The target is the RyR domain containing protein from Olleya phage Harreka_1.

Target sequence (possibly a single domain): MEKLEQIAKTCHAVHRAYCLQAGIKTQPEWDEVKTEHKLTVFSTIEKILSGEIKTQAQSHKNFVSFKKSNGWEYGVNYSVDLKTNPRLVENFEHLHLEDRIKESVFLECVKSFIN

Starting nanobody, numbered sequentially along the chain: QVQLQESGGGLVQAGGSLRLSCAASGSIASKFPMGWYRQAPGKEREQVAGITRKGYTLYADSVKGRFTISRDNDTVYLQMNSLKPEDTAVYYCAAYQTPYGAFPDPIFYWGQGTQVTVSS

Structure prediction before any mutation:
């Protein structure tokens, strides 16, 4: 429990530092993050530590699968009304560079805690 | 498609207990974190408790020690003990996920809500 939160605090801070330097919108500091977001962070970390997610491609696949099962599809613009999201591309390699970097930074940070 | 149905709400005296249930339908619902939210009249909806697929739990400070979230396959429970009038609200079950590292675009599946009323 305490180890899981330590990993989350560290990797959130590293990811946030990248986003701030890149001019990308990001979450507030960990202590100000809403509890629902913390829960998703813990869930993602659990999957990485268990080996369920080993690569950025696996993480992206999980995101795409979840959104598509909810009726979302690829669209050039983000739209709640149309349920479109430009990040719903089939392959991780087709994401914009900034999205690939920030996902890679988080994943690699969490993996650094694996023995 | 994931569908969530809450049950177990009602009227209870202060100090009493209720157990809420949330039945999740859909082939992937059990693979996501689940939670309970509540909304009192005139207030913003707030998270009460959450649980990951592997069983890691989070609680709002206002309910720690009194409420317990648990999970059994596609059903999530909220055991509410030592209820106070301040716990009066509509309680919503939720399932949600975002990949960490992406700017938030969470998908929330919400139930219809169940009323909990705690009389003094």
């Amino acid at each position: 429990m305490e180890k899981l939160e330590q990993i989350a605090k560290t990797c959130h801070a590293v990811h946030r530092a990248y986003c701030l330097q890149a001019g990308i919108k990001t979450q507030p500091e960990w202590d100000e993050v809403k509890t629902e977001h913390k829960l998703t962070v813990f869930s993602t970390i659990e999957k990485i530590l268990s080996g369920e997610i080993k690569t950025q491609a696996q993480s992206h696949k999980n995101f795409v699968s979840f959104k598509k099962s909810n009726g979302w599809e690829y669209g050039v613009n983000y739209s709640v009304d149309l349920k479109t999201n430009p990040r719903l591309v089939e392959n991780f390699e087709h994401l914009h560079l900034e999205d690939r970097i920030k996902e890679s930074v988080f994943l690699e940070c969490v993996k650094s805690f694996i023995n | 498609q994931v569908q969530l149905q809450e049950s177990g709400g009602g009227l209870v005296q202060a100090g009493g207990s209720l157990r809420l249930s949330c039945a999740a339908s859909g082939s992937i619902a059990s693979k996501f974190p689940m939670g309970w939210y509540r909304q009192a009249p005139g207030k913003e909806r707030e998270q009460v408790a959450g649980i990951t697929r592997k069983g890691y739990t989070l609680y709002a400070d206002s309910v720690k020690g009194r409420f317990t979230i648990s999970r059994d396959n596609d059903t999530v429970y909220l055991q509410m003990n030592s209820l106070k009038p301040e716990d009066t609200a509509v309680y919503y079950c939720a399932a949600y996920q975002t990949p960490y590292g992406a700017f938030p675009d969470p998908i929330f599946y919400w139930g219809q809500g169940t009323q909990v009323t705690v009389s003094s």

All structures and binding effects here are computed predictions, untested by experiment.

## Variant 1: R53Y/Y100V/F103W

Problem: The binder's Arg53 forms a salt bridge with target Glu52, while Tyr100 rests on target Thr44 and Phe106, and Phe103 on target Thr26. What does replacing all three do?

Solution: The combination is predicted to be harmless but no better, so the starting design remains the baseline. Val100 and Trp103 reach new target neighbors, including Ile48 and Lys25 respectively, perhaps offsetting the lost salt bridge.

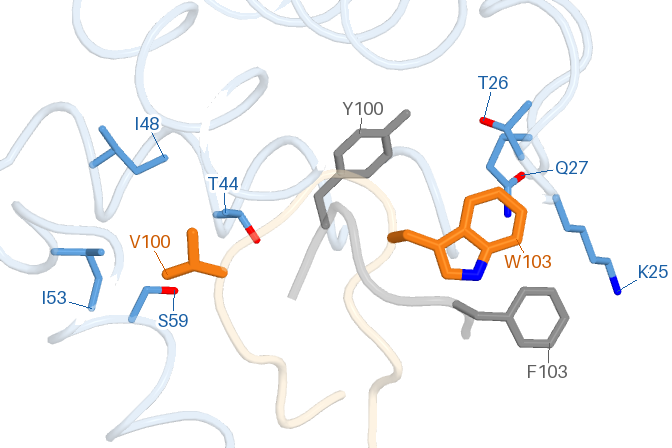
Y100V/F103W near target Thr26, Thr44 and Ile48, with old side chains gray, new ones orange and target residues blue. In every panel, a dashed line is a polar contact in that particular model; only those that persist from model to model count as bonds in the text.

## Variant 2: P33R/R53K/L58I

Problem: Binder Pro33 touches target Leu39 and Ser43, Arg53 pairs with target Glu52, and Leu58 nestles among target Thr35, Lys38, Leu39 and Phe42. How do arginine, lysine and isoleucine compare?

Solution: They are predicted to destabilize the complex and are dropped. No reliable binding arrangement emerges, though a long, charged Arg33 may suit the target's nonpolar Leu39 poorly.

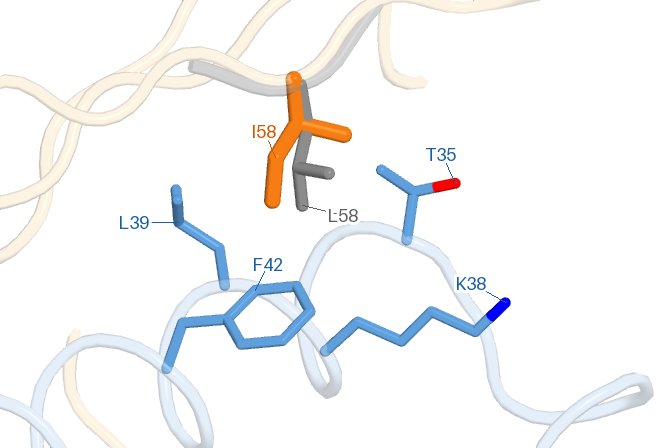
L58I beside target Thr35, Lys38, Leu39 and Phe42.

## Variant 3: A102N

Problem: Ala102, in the binder's third binding loop (CDR3), only grazes target His15 and Glu103. What changes with a larger, polar asparagine?

Solution: Predicted stability is about the same, and alanine stays. Asn102 settles against target His15 and Phe106, but packing on target Ser43 and Lys67 is lost elsewhere, possibly canceling the gain.

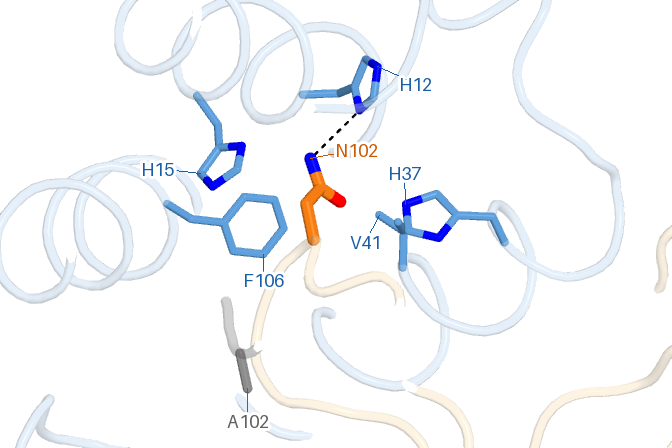
A102N near target His15 and Phe106.

## Variant 4: L58K/Y96H/Y100R

Problem: Binder Leu58 covers the target patch around Leu39 and Phe42. Tyr96 meets target Glu36, Leu39 and Thr40, and Tyr100 meets target Thr44 and Phe106. How do more basic side chains fare?

Solution: This set is predicted to be harmful, leaving the baseline unchanged. Its contacts are uncertain, but placing Lys58's charge on a nonpolar patch is one plausible cost.

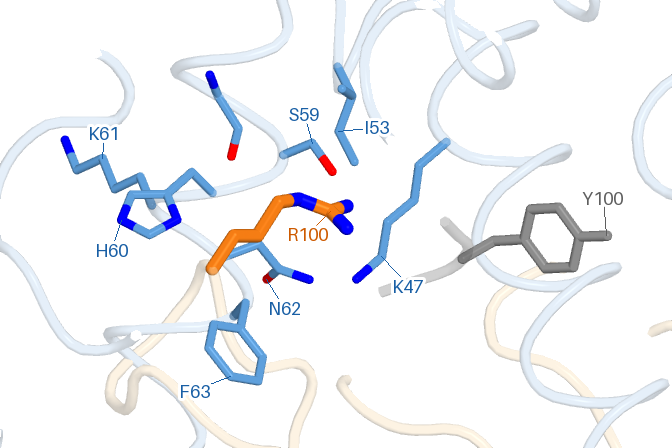
Y100R near target Lys47, Ser59 and Phe63.

## Variant 5: K54I

Problem: Lys54, in the binder's CDR2, lies against target Glu46. What happens when it becomes hydrophobic?

Solution: The mutation is predicted to destabilize the complex and is discarded. The binder cannot be placed with confidence, so the reason is an inference: a position beside a carboxylate may prefer a polar side chain.

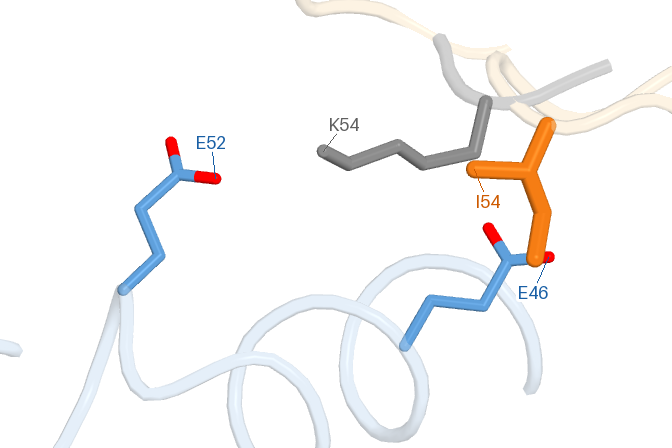
K54I beside target Glu46 and Glu52.

## Variant 6: F32V/G50Q

Problem: Binder Phe32, in CDR1, leans on target Phe66, while Gly50 brushes target Leu39. What if the first shrinks and the second grows?

Solution: The predicted effect is harmful, and neither mutation is kept. The binding geometry is unresolved; losing an aromatic contact or crowding target Leu39 could be responsible.

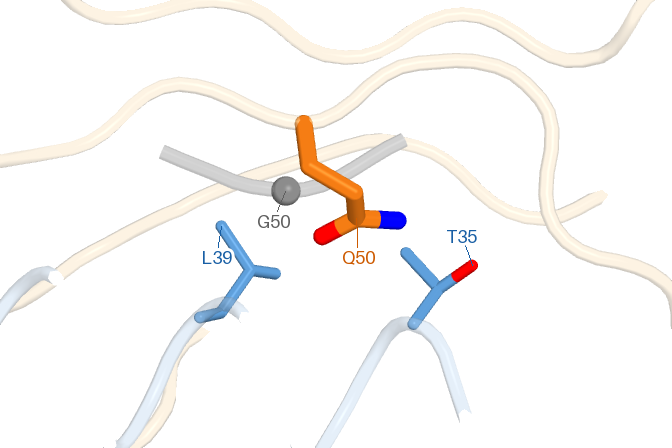
G50Q near target Thr35 and Leu39.

## Variant 7: Y56W/D105S

Problem: Binder Tyr56 contacts target Met1, Leu4 and Phe42. Asp105 makes a salt bridge and backbone hydrogen bond to target Lys67, plus hydrogen bonds to target Tyr78 and Asn85. How do tryptophan and serine perform?

Solution: The pair is predicted to destabilize the complex, so the baseline holds. No dependable contacts emerge. Serine cannot form the salt bridge, though tryptophan's bulk may also matter.

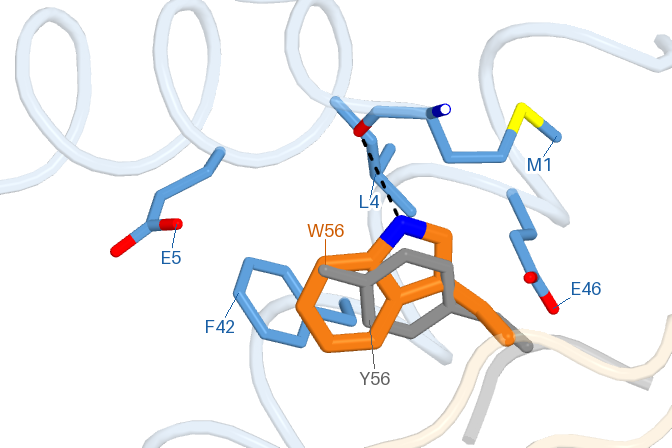
Y56W near target Met1, Leu4 and Phe42.

## Variant 8: Y56L/F103P

Problem: Binder Tyr56 sits on target Met1, Leu4 and Phe42, and Phe103 on target Thr26. What follows from removing both rings?

Solution: These mutations are predicted to be harmful and are set aside. With the binder's placement in doubt, the cause is unclear, although proline could restrict CDR3's shape.

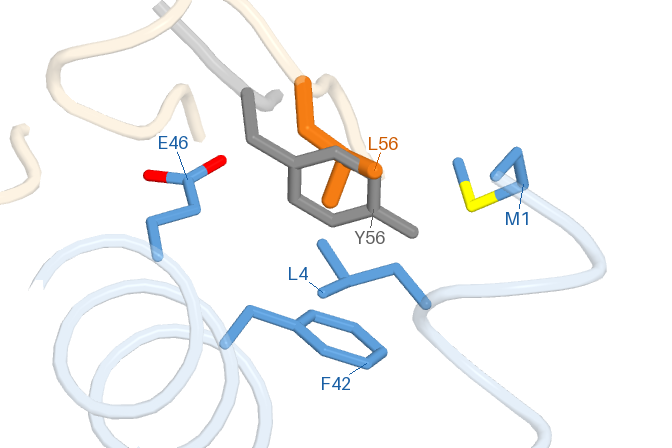
Y56L near target Leu4, Phe42 and Glu46.

## Variant 9: Y56T

Problem: What if binder Tyr56, on the same target patch of Met1, Leu4 and Phe42, becomes threonine?

Solution: Y56T is predicted to stabilize the complex and joins the baseline. Thr56 keeps those contacts and adds a hydrogen bond to target Glu46. Its methyl group probably suits the nonpolar patch, while its hydroxyl, which leucine and tryptophan lack, serves the neighboring acid.

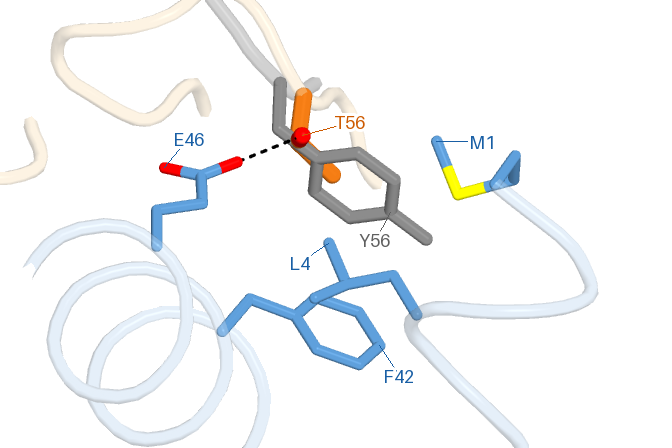
Y56T with target Met1, Leu4, Phe42 and Glu46.

## Variant 10: G50F/Y96D

Problem: Binder Gly50 skims target Leu39, and Tyr96 presses against that same leucine. What comes of adding a ring at one position and trading the other's for an acid?

Solution: The change is predicted to be very harmful and is abandoned. It yields no trustworthy arrangement. Phe50 may lack room, and Asp96 may repel target Glu36.

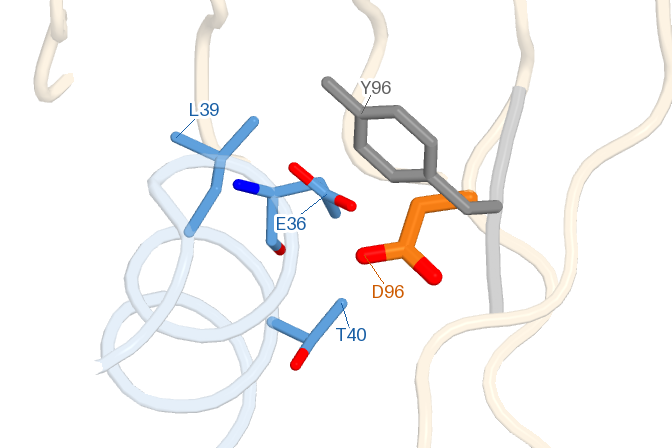
Y96D near target Glu36, Leu39 and Thr40.

## Variant 11: A102D/P104F

Problem: Binder Ala102 now lightly touches target Phe63, Arg87 and Glu103, while Pro104 has no consistent partner. What do an acid and an aromatic ring do here?

Solution: Together they are predicted to be helpful, and both are carried forward. Asp102 meets target Phe63, and Phe104 reaches target Thr26. Added packing or a loop freed from proline could explain it, but neither mutation can be credited alone.

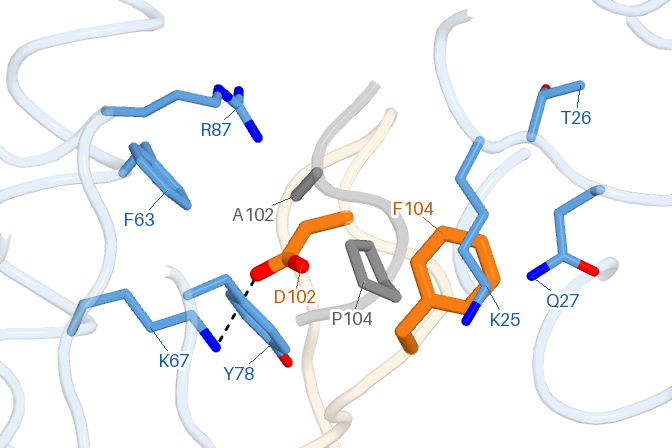
A102D/P104F near target Thr26, Phe63 and Lys67.

## Variant 12: G50F/K54N

Problem: Binder Gly50 is just within reach of target Leu39, and Lys54 rests on target Glu46. How does phenylalanine fare when paired with asparagine?

Solution: This pairing is predicted to destabilize the complex greatly and is not kept. The new contacts are unknown, but both variants containing Phe50 suffer badly, suggesting crowding there.

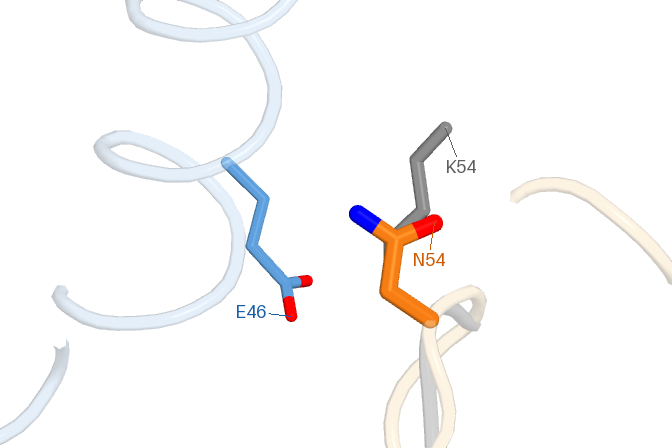
K54N beside target Glu46.

## Variant 13: P33I/P99Y

Problem: Binder Pro33 now only brushes target Leu39 and Ser43, while Pro99 lies on target Phe63. What happens when both prolines give way to larger residues?

Solution: The pair is predicted to stabilize the complex greatly, making a new baseline. Ile33 fits against target Leu39, Thr40 and Ser43, and Tyr99 spreads over target Asn62, Phe63 and Phe66. Binder Tyr96 and Phe108 also gain contacts with target Glu36. Fuller packing, with a branched chain against leucine and a ring against rings, probably underlies the joint gain.

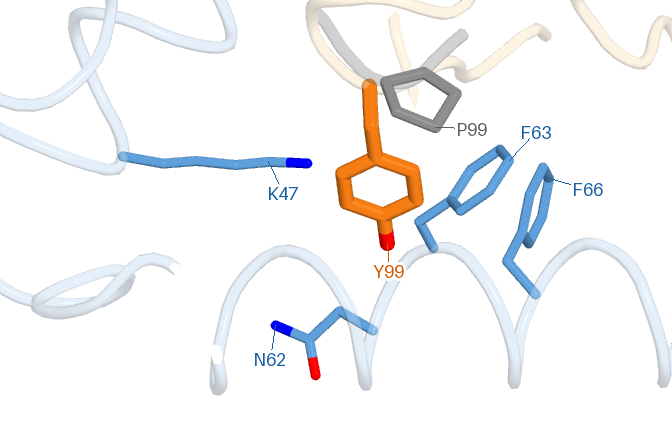
P99Y beside target Asn62, Phe63 and Phe66.

## Variant 14: G50I/Y99M/F104S

Problem: Binder Gly50 grazes target Leu39, Tyr99 covers target Asn62, Phe63 and Phe66, and Phe104 lies along target Lys25, Thr26 and Gln27. What does changing all three bring?

Solution: The result is predicted to be very harmful, and the baseline stands. No convincing fit is found. Bulk at position 50 is again a suspect, as is losing Tyr99's ring.

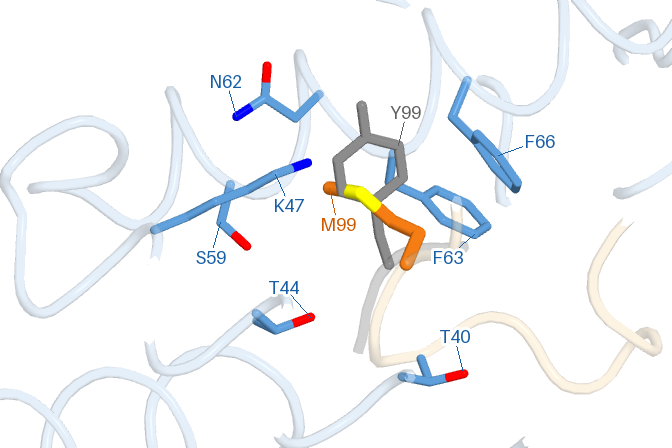
Y99M near target Asn62, Phe63 and Phe66.

## Variant 15: K54D/Y100S/D102N

Problem: Binder Lys54 touches target Glu46. Tyr100 hydrogen-bonds to target His15 and contacts target Thr44 and Phe106, while Asp102 meets target Phe63 and pairs with target Lys67. How do a charge reversal, a smaller residue and a neutral amide combine?

Solution: The trio is predicted to be helpful and enters the baseline. Ser100 hydrogen-bonds to target Glu103, Asn102 takes over target His15 and Phe106, and the loop's backbone gains bonds to target Ser59 and Thr44 while losing its bond to target Arg87. Serine may let the loop settle differently. Asp54 sits near the like-charged target Glu46, so it may merely be tolerated.

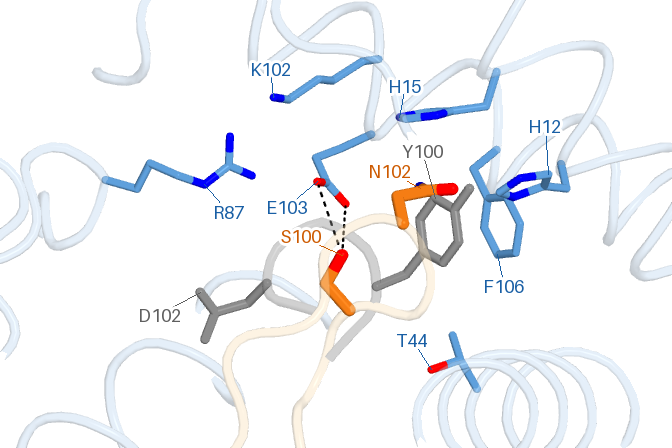
Y100S/D102N near target His15, Glu103 and Phe106.

## Variant 16: F104I/D105N/P106V

Problem: Binder Phe104 now lies on target Glu36, His37 and Thr40. Asp105 bonds to target Lys67 and Tyr78, and Pro106 skims that lysine. How does this stretch respond to replacement?

Solution: The mutations are predicted to destabilize the complex severely and are dropped. Ile104 shifts to target Lys25 and Thr26, and Val106 grazes target Thr40. Asn105 keeps its bond to target Tyr78 but loses those to target Lys67. The missing salt bridge and a rearranged loop are plausible causes.

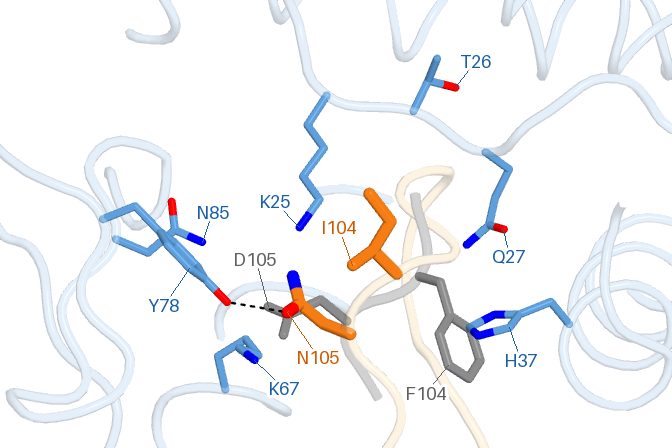
F104I/D105N near target Thr26, Lys67 and Tyr78.

## Variant 17: F104S

Problem: What if only binder Phe104, resting on target Glu36, His37 and Thr40, becomes serine?

Solution: The swap is predicted to be harmless, with no clear gain, so phenylalanine stays. Ser104 finds no lasting partner, but new contacts elsewhere, including hydrogen bonds to target Thr35 and Lys47, may compensate.

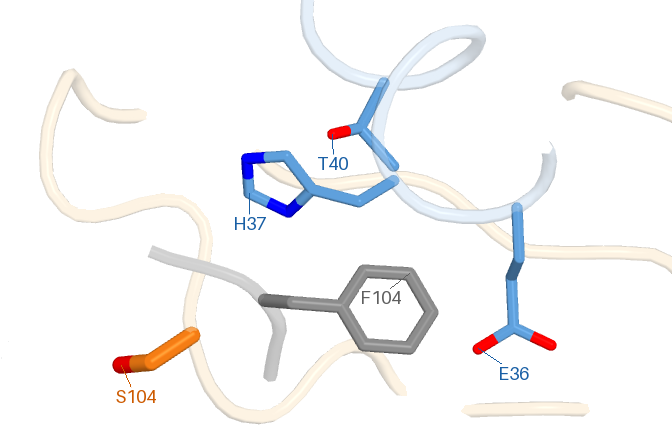
F104S beside target Glu36, His37 and Thr40.

## What this target wants

The best design is variant 15, predicted to form a far more stable complex than the starting nanobody. It carries P33I/K54D/Y56T/P99Y/Y100S/A102N/P104F.

Final sequence: QVQLQESGGGLVQAGGSLRLSCAASGSIASKFIMGWYRQAPGKEREQVAGITRDGTTLYADSVKGRFTISRDNDTVYLQMNSLKPEDTAVYYCAAYQTYSGNFFDPIFYWGQGTQVTVSS

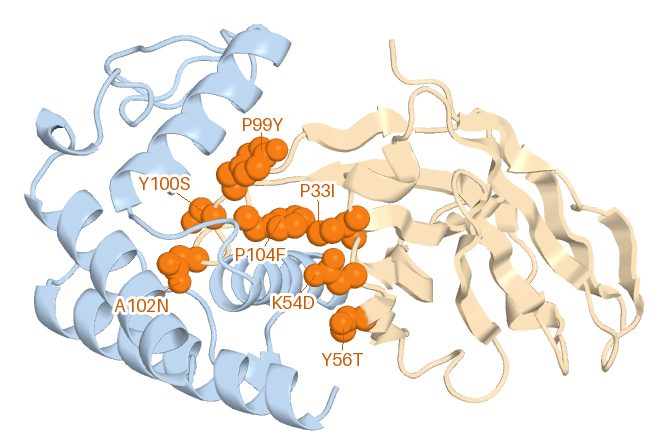
The final complex, with the target pale blue, the binder pale orange and mutated side chains as orange spheres.

The predictions favor covering two nonpolar target patches. Around Leu39 and Phe42, the binder supplies aliphatic Ile33 and Leu58, with aromatic Tyr96 nearby. Around Phe63 and Phe66, it supplies the rings of Phe32, Tyr99 and Phe103, along with Ile107.

They also favor polar partners at the edges: binder Thr56 for target Glu46, Arg53 for target Glu52, and acidic Asp105 for target Lys67. Compact, polar Ser100 and Asn102 appear to work together in CDR3, while the ring at binder position 104 seems dispensable. Of the gains, only Y56T is isolated by a single mutation.

The predictions argue against isoleucine at binder position 54. More tentatively, since these mutations always come with others, they argue against removing Asp105's charge or putting a bulky side chain in place of Gly50.